The binder covers a largely hydrophobic patch of beta strands and neighbouring loops, dotted with charged residues, on an ISAon1 family transposase N-terminal region protein from Bacteroides. The starting design is a three-helix minibinder of 86 residues that lays its first and third helices against this surface. All structures and binding outcomes here come from computation, not measurement.

Target sequence: MEYFEISGWHDDSVKLEVWLDEKHYLERSDYKSGTVISHGFTDEKVIQDFPLRGKPVYLHVRRRRWYDKATGETFSYTYDDLIYRRNETHS

Starting binder: NEEEEEERREREFTFMLQREIMRNMKRRARRLGDREVARRIRELLEEFERVIEEGDIDDEETIEKLREIFVEGLMAFFRAMRELQQ

Structure prediction before any mutation:
Amino acid sequence: MEYFEISGWHDDSVKLEVWLDEKHYLERSDYKSGTVISHGFTDEKVIQDFPLRGKPVYLHVRRRRWYDKATGETFSYTYDDLIYRRNETHS
Amino acid sequence: NEEEEEERREREFTFMLQREIMRNMKRRARRLGDREVARRIRELLEEFERVIEEGDIDDEETIEKLREIFVEGLMAFFRAMRELQQ
Repeated sequence: MEYFEISGWHDDSVKLEVWLDEKHYLERSDYKSGTVISHGFTDEKVIQDFPLRGKPVYLHVRRRRWYDKATGETFSYTYDDLIYRRNETHS
Repeated sequence: NEEEEEERREREFTFMLQREIMRNMKRRARRLGDREVARRIRELLEEFERVIEEGDIDDEETIEKLREIFVEGLMAFFRAMRELQQ
């Protein structure tokens, strides 16, 4: 899975945090030609993980909003799309 | 049941993200020239992938092991970042 990259991190005496943004890249010709562009981010999803030893870990994950200049439409990939690579959708 | 299936999917998503995070941390440590941290994270990543492959993500021992490996990776990376950037 290579759809996210680290955009920030933080550690202190009480917690560890990592921020993840969807990569600014799509394997599609209309992205490579510049017709589809990134247009901000969705609300973040926070995943909390509490190991038996050590500090809690928070993962802050954001997906991109993509804008199609040819159609004027905005779209986002679902988390399932980004996990499974086969473009499975929630239906 | 639906609750159990959703919890399993969420765990799968979480572990796949953690794997990606460790890959990213390894690459970043290499770009910054910290070969020791990059090697350590590579070793942790190999163990993480082995545990996923051989274990059951519904099993509490497997889940806790994956969490431990990931935290080890984060701590190594954050420690190196503080030292390299001071």

Gln18→Tyr/Phe70→Ile is likely to be beneficial for binding, relative to the starting design. On helix 1, Gln18 hydrogen-bonds to the target's Asp49, whereas Tyr18 rests against its Phe50 and Leu59. On helix 3, position 70 trades the target's Leu59 for Phe50, and the binder's Leu17 now reaches Leu59 too. Better burial of this greasy patch plausibly outweighs the lost hydrogen bond, though neither mutation can claim the credit alone. Both are carried forward into the running best.

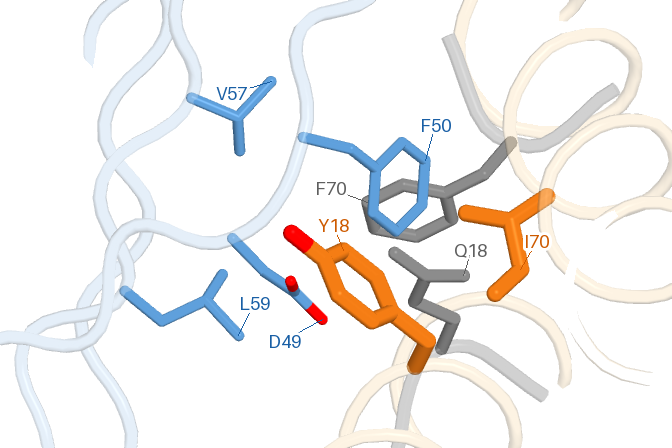
Gln18→Tyr/Phe70→Ile beside the target's Asp49, Phe50, Val57 and Leu59, with old side chains gray, new ones orange and target residues blue. Only one of the repeated predictions is pictured each time, with dashes for its possible hydrogen bonds; a bond that most other predictions lack is treated as absent in the text.

The binder is altered by Phe13→Tyr/Glu20→Gly, and its predicted grip is greatly loosened. Both sit on helix 1. Phe13 nestles among the target's Phe4, Ile47 and Tyr79, but in the shifted pose Tyr13 lies against Asp80 and Tyr84, hydrogen-bonding to Asp80. Glycine gives up Glu20's hydrogen bonds to the target backbone at Tyr3 and Phe4, and is a poor helix former besides. Either change could be responsible, and neither is kept.

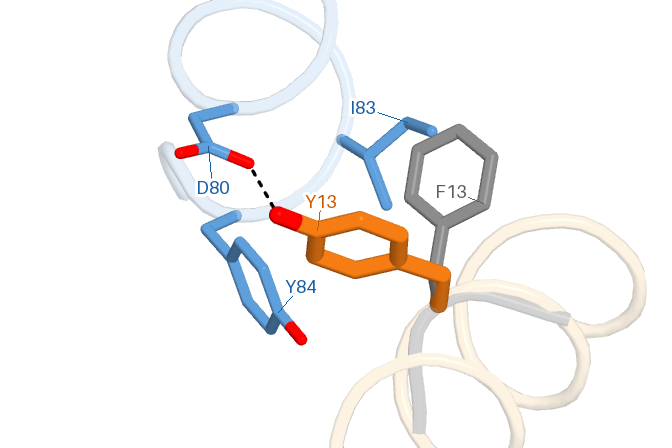
Phe13→Tyr near the target's Asp80, Ile83 and Tyr84, with the old binder superimposed on the new pose.

Carrying Met16→Trp/Arg67→Phe, the modelled complex appears far less stable than the running best. Met16, on helix 1, fits between the target's Phe4, Leu82 and Ile83. Tryptophan meets Tyr3, Phe4 and Arg86 instead, and the binder moves, perhaps because a rigid ring cannot follow methionine's path. On helix 3, Phe67 still touches the target's Asp49 but cannot replace the arginine's salt bridge to it.

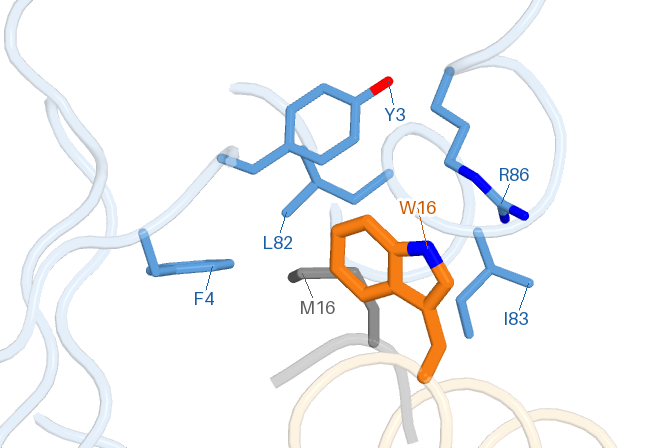
Met16→Trp with the target's Tyr3, Phe4, Leu82, Ile83 and Arg86.

Tyr18→Ile/Gly55→Phe, when placed in the running best, shifts predicted binding very unfavorably. The shorter Ile18 loses the target's Phe50 and only grazes Leu59. Gly55, in a binder loop, brushes the target's Tyr84, while phenylalanine there finds no lasting partner. The pose changes, and both lost packing and a stiffer loop are reasonable suspects.

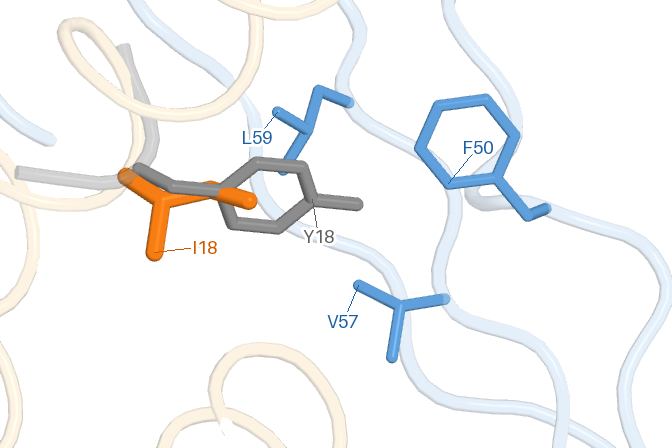
Tyr18→Ile next to the target's Phe50, Val57 and Leu59.

With Arg28→Glu/Arg82→Gln, affinity will probably stay about where it is. Arg28, on helix 1, leans on the target's Trp9, which glutamate hardly reaches. Arg82, on helix 3, forms a salt bridge with the target's Asp11 but also sits near its Lys55, so glutamine removes an attraction and a repulsion together. They may roughly cancel. The running best stays as it is.

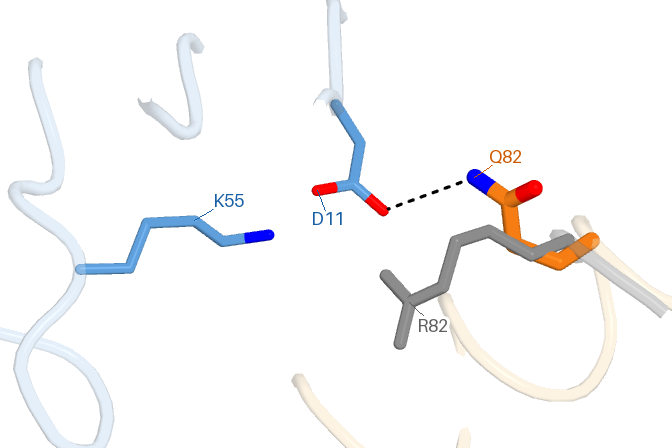
Arg82→Gln near the target's Asp11 and Lys55.

The Arg27→Glu/Ile70→Met variant's predicted binding parallels the running best. Helix 1 loses Arg27's salt bridge to the target's Glu2, and Met70 does not hold Phe50 as isoleucine does. Meanwhile the binder's Tyr18 leaves Phe50 to hydrogen-bond with Asp49, and its Arg19 bonds to the target backbone at Ile83. These may compensate, or the lost contacts may be worth little. Neither mutation is adopted.

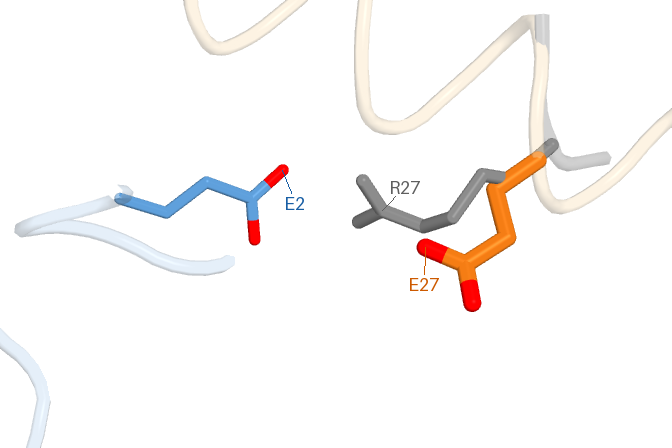
Arg27→Glu beside the target's Glu2.

Tyr18→Phe/Arg82→Val is likely to be strongly detrimental to binding, relative to the running best. The contacts explain this poorly: Phe18 keeps the target's Phe50 and Leu59 and adds Asp49 and Val57, although the binder's Leu74 loses the target's Leu52. Val82 gives up the Asp11 salt bridge, but so does glutamine in a mutant that holds level. The missing tyrosine hydroxyl or valine's weak helix propensity could matter.

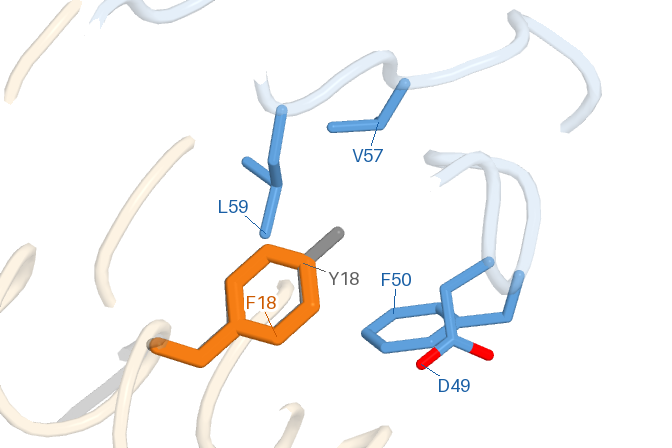
Tyr18→Phe among the target's Asp49, Phe50, Val57 and Leu59.

Altering the binder by Ile52→Val/Arg82→Pro is expected to loosen its grip. On helix 2, the smaller Val52 keeps isoleucine's partners, the target's Ile83 and Tyr84. Pro82 loses Asp11 and just skims Trp9, and the binder's Arg28 also comes away from Trp9. Proline may distort the end of helix 3, though the valine's share cannot be separated out.

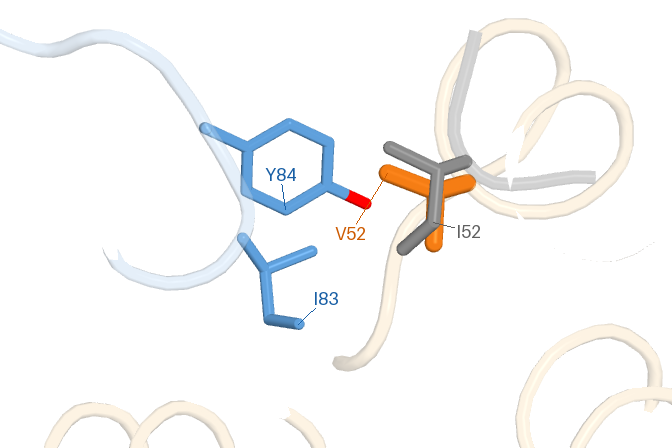
Ile52→Val against the target's Ile83 and Tyr84.

With Arg67→Asp/Leu74→Ile, the computed complex looks much less stable than the running best. Asp67 puts a negative charge beside the target's Asp49, turning a salt bridge into a likely repulsion. Further along helix 3, position 74 switches from the target's Leu52 to Leu16. The pose shifts, and the binder's Phe13 and Met16 both lose the target's Phe4. The charge clash is the obvious suspect, but it is not tested alone.

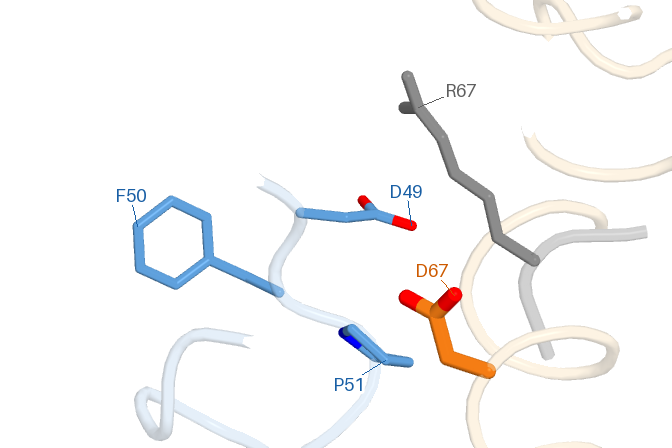
Arg67→Asp with the target's Asp49, Phe50 and Pro51.

Placed in the running best, Ile57→Tyr/Phe78→His moves predicted binding in an unfavorable direction. The binder's loop residue Ile57 rests on the target's Tyr84, a contact tyrosine does not maintain. Phe78, on helix 3, covers the target's Trp9, Asp11 and Leu16. Histidine adds a hydrogen bond to Asp11 but loses Leu16, and the binder repositions. The new polar contact apparently does not pay for the lost nonpolar ones.

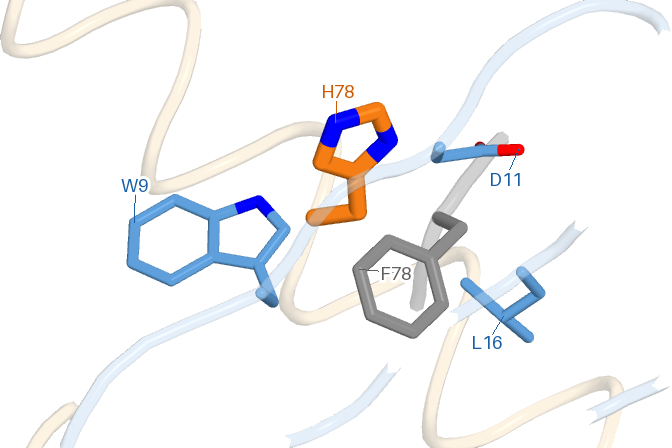
Phe78→His by the target's Trp9, Asp11 and Leu16.

In the event of Arg67→Tyr/Glu83→Arg, affinity will probably be little changed. Tyr67 replaces the salt bridge with a hydrogen bond to the same target residue, Asp49, and lies against Pro51. Position 83, on helix 3, has no steady partner before or after. This suggests that a neutral donor can stand in for the positive charge, but with no gain the running best retains Arg67 and Glu83.

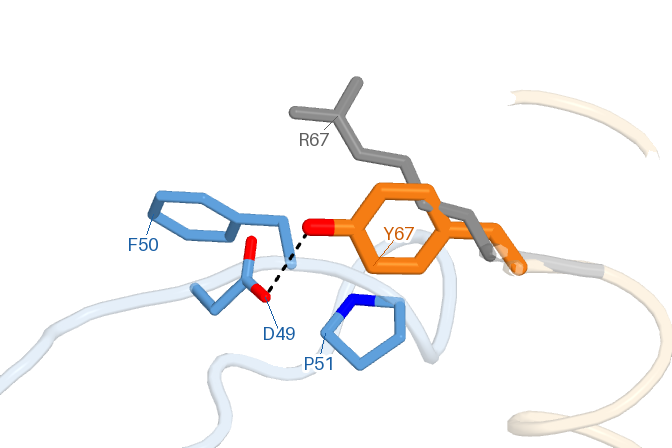
Arg67→Tyr alongside the target's Asp49, Phe50 and Pro51.

The Glu20→His/Met75→Gln variant is predicted to underperform the running best. His20 preserves the hydrogen bonds to the target backbone at Tyr3 and Phe4. On helix 3, Met75 lies on the target's Leu52 and Arg53, while glutamine only brushes Leu16 and Lys55. The pose shifts and the binder's Phe13 and Met16 lose Phe4, which may be the real cost, though it is unclear which mutation causes it.

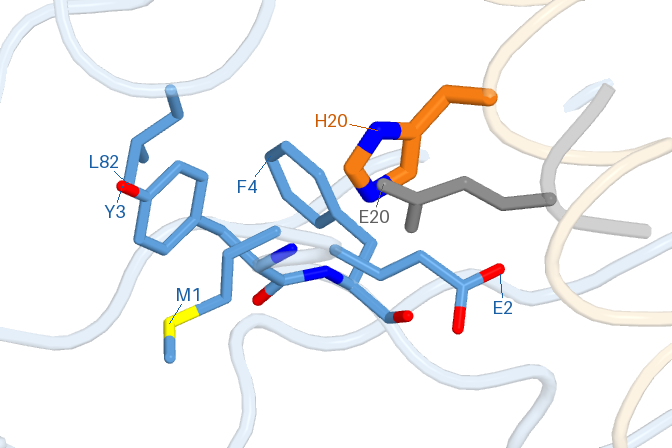
Glu20→His with the target's Met1, Glu2, Tyr3, Phe4 and Leu82.

Relative to the running best, Arg67→Ile/Glu68→Lys is likely to be detrimental to binding. Ile67 keeps the target's Phe50 but offers nothing to Asp49. Position 68, next door on helix 3, makes no stable contact as either residue, and the rest of the interface is unchanged. That points to the loss of a polar partner for Asp49, although a longer-range effect of the charge reversal at 68 remains possible.

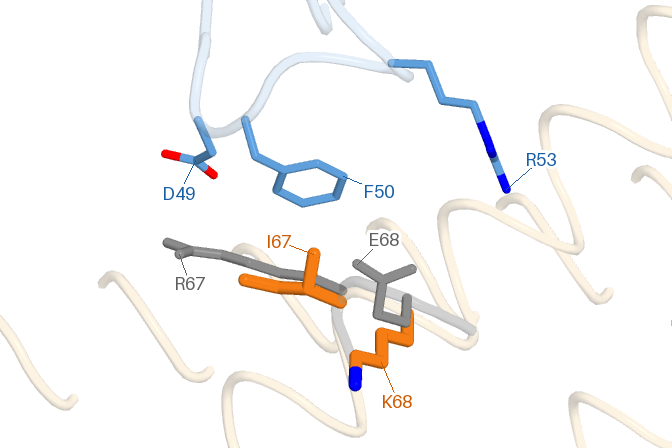
Arg67→Ile/Glu68→Lys near the target's Asp49, Phe50 and Arg53.

The binder is altered by Tyr18→Trp/Ile57→Trp, which considerably loosens its modelled hold. Trp18 hydrogen-bonds to the target's Asp49 and reaches Leu52, Val57 and Leu59, but leaves Phe50. The binder's Trp57, like tyrosine before it, fails to keep the target's Tyr84. Once again the pose moves and Phe13 and Met16 come off the target's Phe4, so the extra bulk may be disturbing the overall fit.

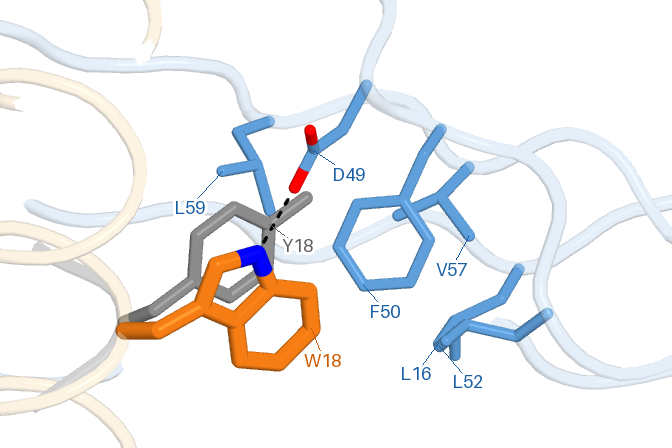
Tyr18→Trp amid the target's Leu16, Asp49, Phe50, Leu52, Val57 and Leu59.

Carrying Asn24→Gln/Met75→Ser, the predicted complex appears more stable than the running best. Asn24, on helix 1, simply touches the target's Ile6. Glutamine, one methylene longer, hydrogen-bonds to the backbone of Phe4 and Ile6 and lies against Glu5 and Ile6. Ser75 retains only a light touch on the target's Leu52 and Arg53, and the binder's Arg79 ends up near Arg53, a like charge. Satisfying the strand's backbone is the more natural explanation, though serine may contribute. Both mutations join the running best.

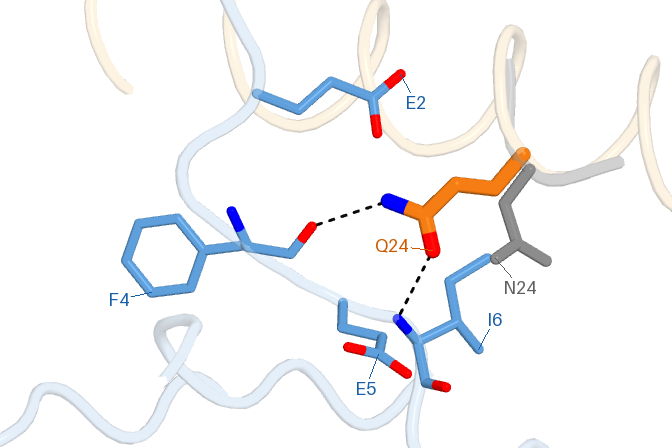
Asn24→Gln along the target's Glu2, Phe4, Glu5 and Ile6.

Phe48→His/Ile70→Asn, introduced into this running best, shifts computed binding unfavorably. Position 48, on helix 2, is marginal either way, grazing the target's Ile83 before and Tyr84 after. Asn70 loses the target's Phe50, as does the binder's Tyr18. Since the Met70 mutant loses both contacts without a penalty, they are unlikely to be the whole story. Two polar substitutions may also weaken the binder's own helical bundle.

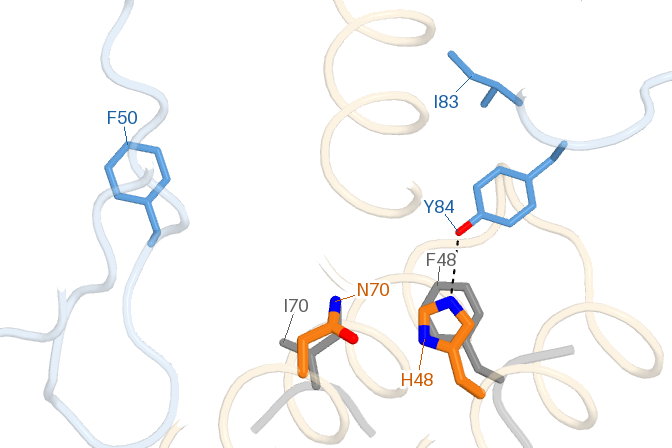
Phe48→His/Ile70→Asn with the target's Phe50, Ile83 and Tyr84.

With Phe15→Met/Ser75→Arg, affinity will probably decrease sharply. Phe15, on helix 1, covers the target's Ile83, and methionine does not. Arg75 finds no steady partner in a region that carries the target's positively charged Arg53 and Lys55. The pose shifts, and the binder's Glu12 and Met16 lose the target's Ile83 and Leu82, respectively. Lost packing and unwelcome charge could both contribute, and neither mutation is kept.

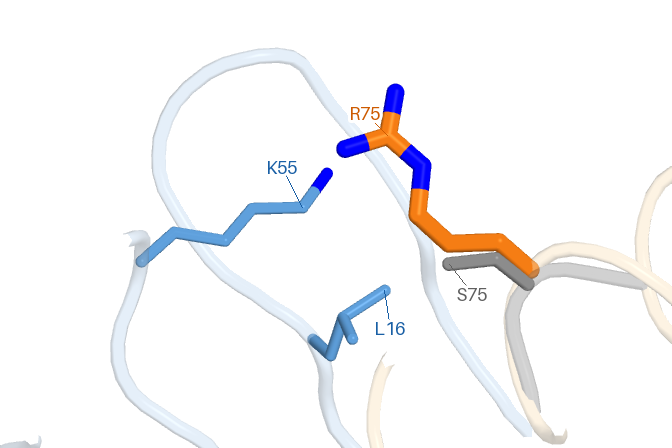
Ser75→Arg near the target's Leu16 and Lys55, with the old binder superimposed on the new pose.

The best design overall carries Gln18→Tyr/Asn24→Gln/Phe70→Ile/Met75→Ser. It is predicted to bind far better than the starting design, and its interface is modelled with confidence.

Final binder: NEEEEEERREREFTFMLYREIMRQMKRRARRLGDREVARRIRELLEEFERVIEEGDIDDEETIEKLREIIVEGLSAFFRAMRELQQ

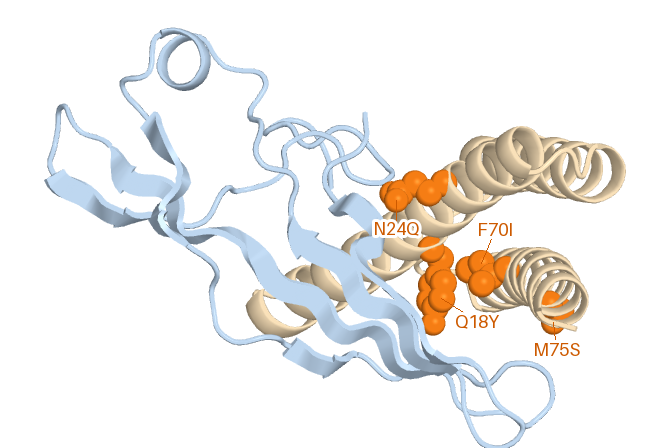
The whole final complex, with the target pale blue, the binder pale orange and side chains that differ from the start as orange spheres.

For this target, the predictions favor a hydrophobic face on helix 1. The binder's Phe13, Phe15, Met16, Leu17 and Ile21 cover the target's Phe4, Leu20, Ile47, Leu59, Leu82 and Ile83, and Tyr18 spans Phe50 and Leu59. Beside that face, they favor polar side chains long enough to hydrogen-bond to the target backbone from Tyr3 to Ile6, as Glu20 and Gln24 do. On helix 3, they favor a hydrogen-bond donor at 67 for the target's Asp49, either arginine or tyrosine, along with nonpolar residues at 70, 74 and 78 and a small serine at 75. The binder's Ile52 and Ile57 hold the target's Tyr84, while its salt bridges from positions 27 and 82 look dispensable.

Since the mutations all come in pairs, the cautions are tentative. The predictions disfavor negative or purely nonpolar residues at binder position 67, replacing Tyr18 even with another aromatic, tryptophan at 16, glycine at 20, aromatics at loop positions 55 and 57, arginine at 75, and valine or proline at 82. Mutants that pull Met16 off the target's Phe4 consistently fare worse, whatever contacts they gain elsewhere.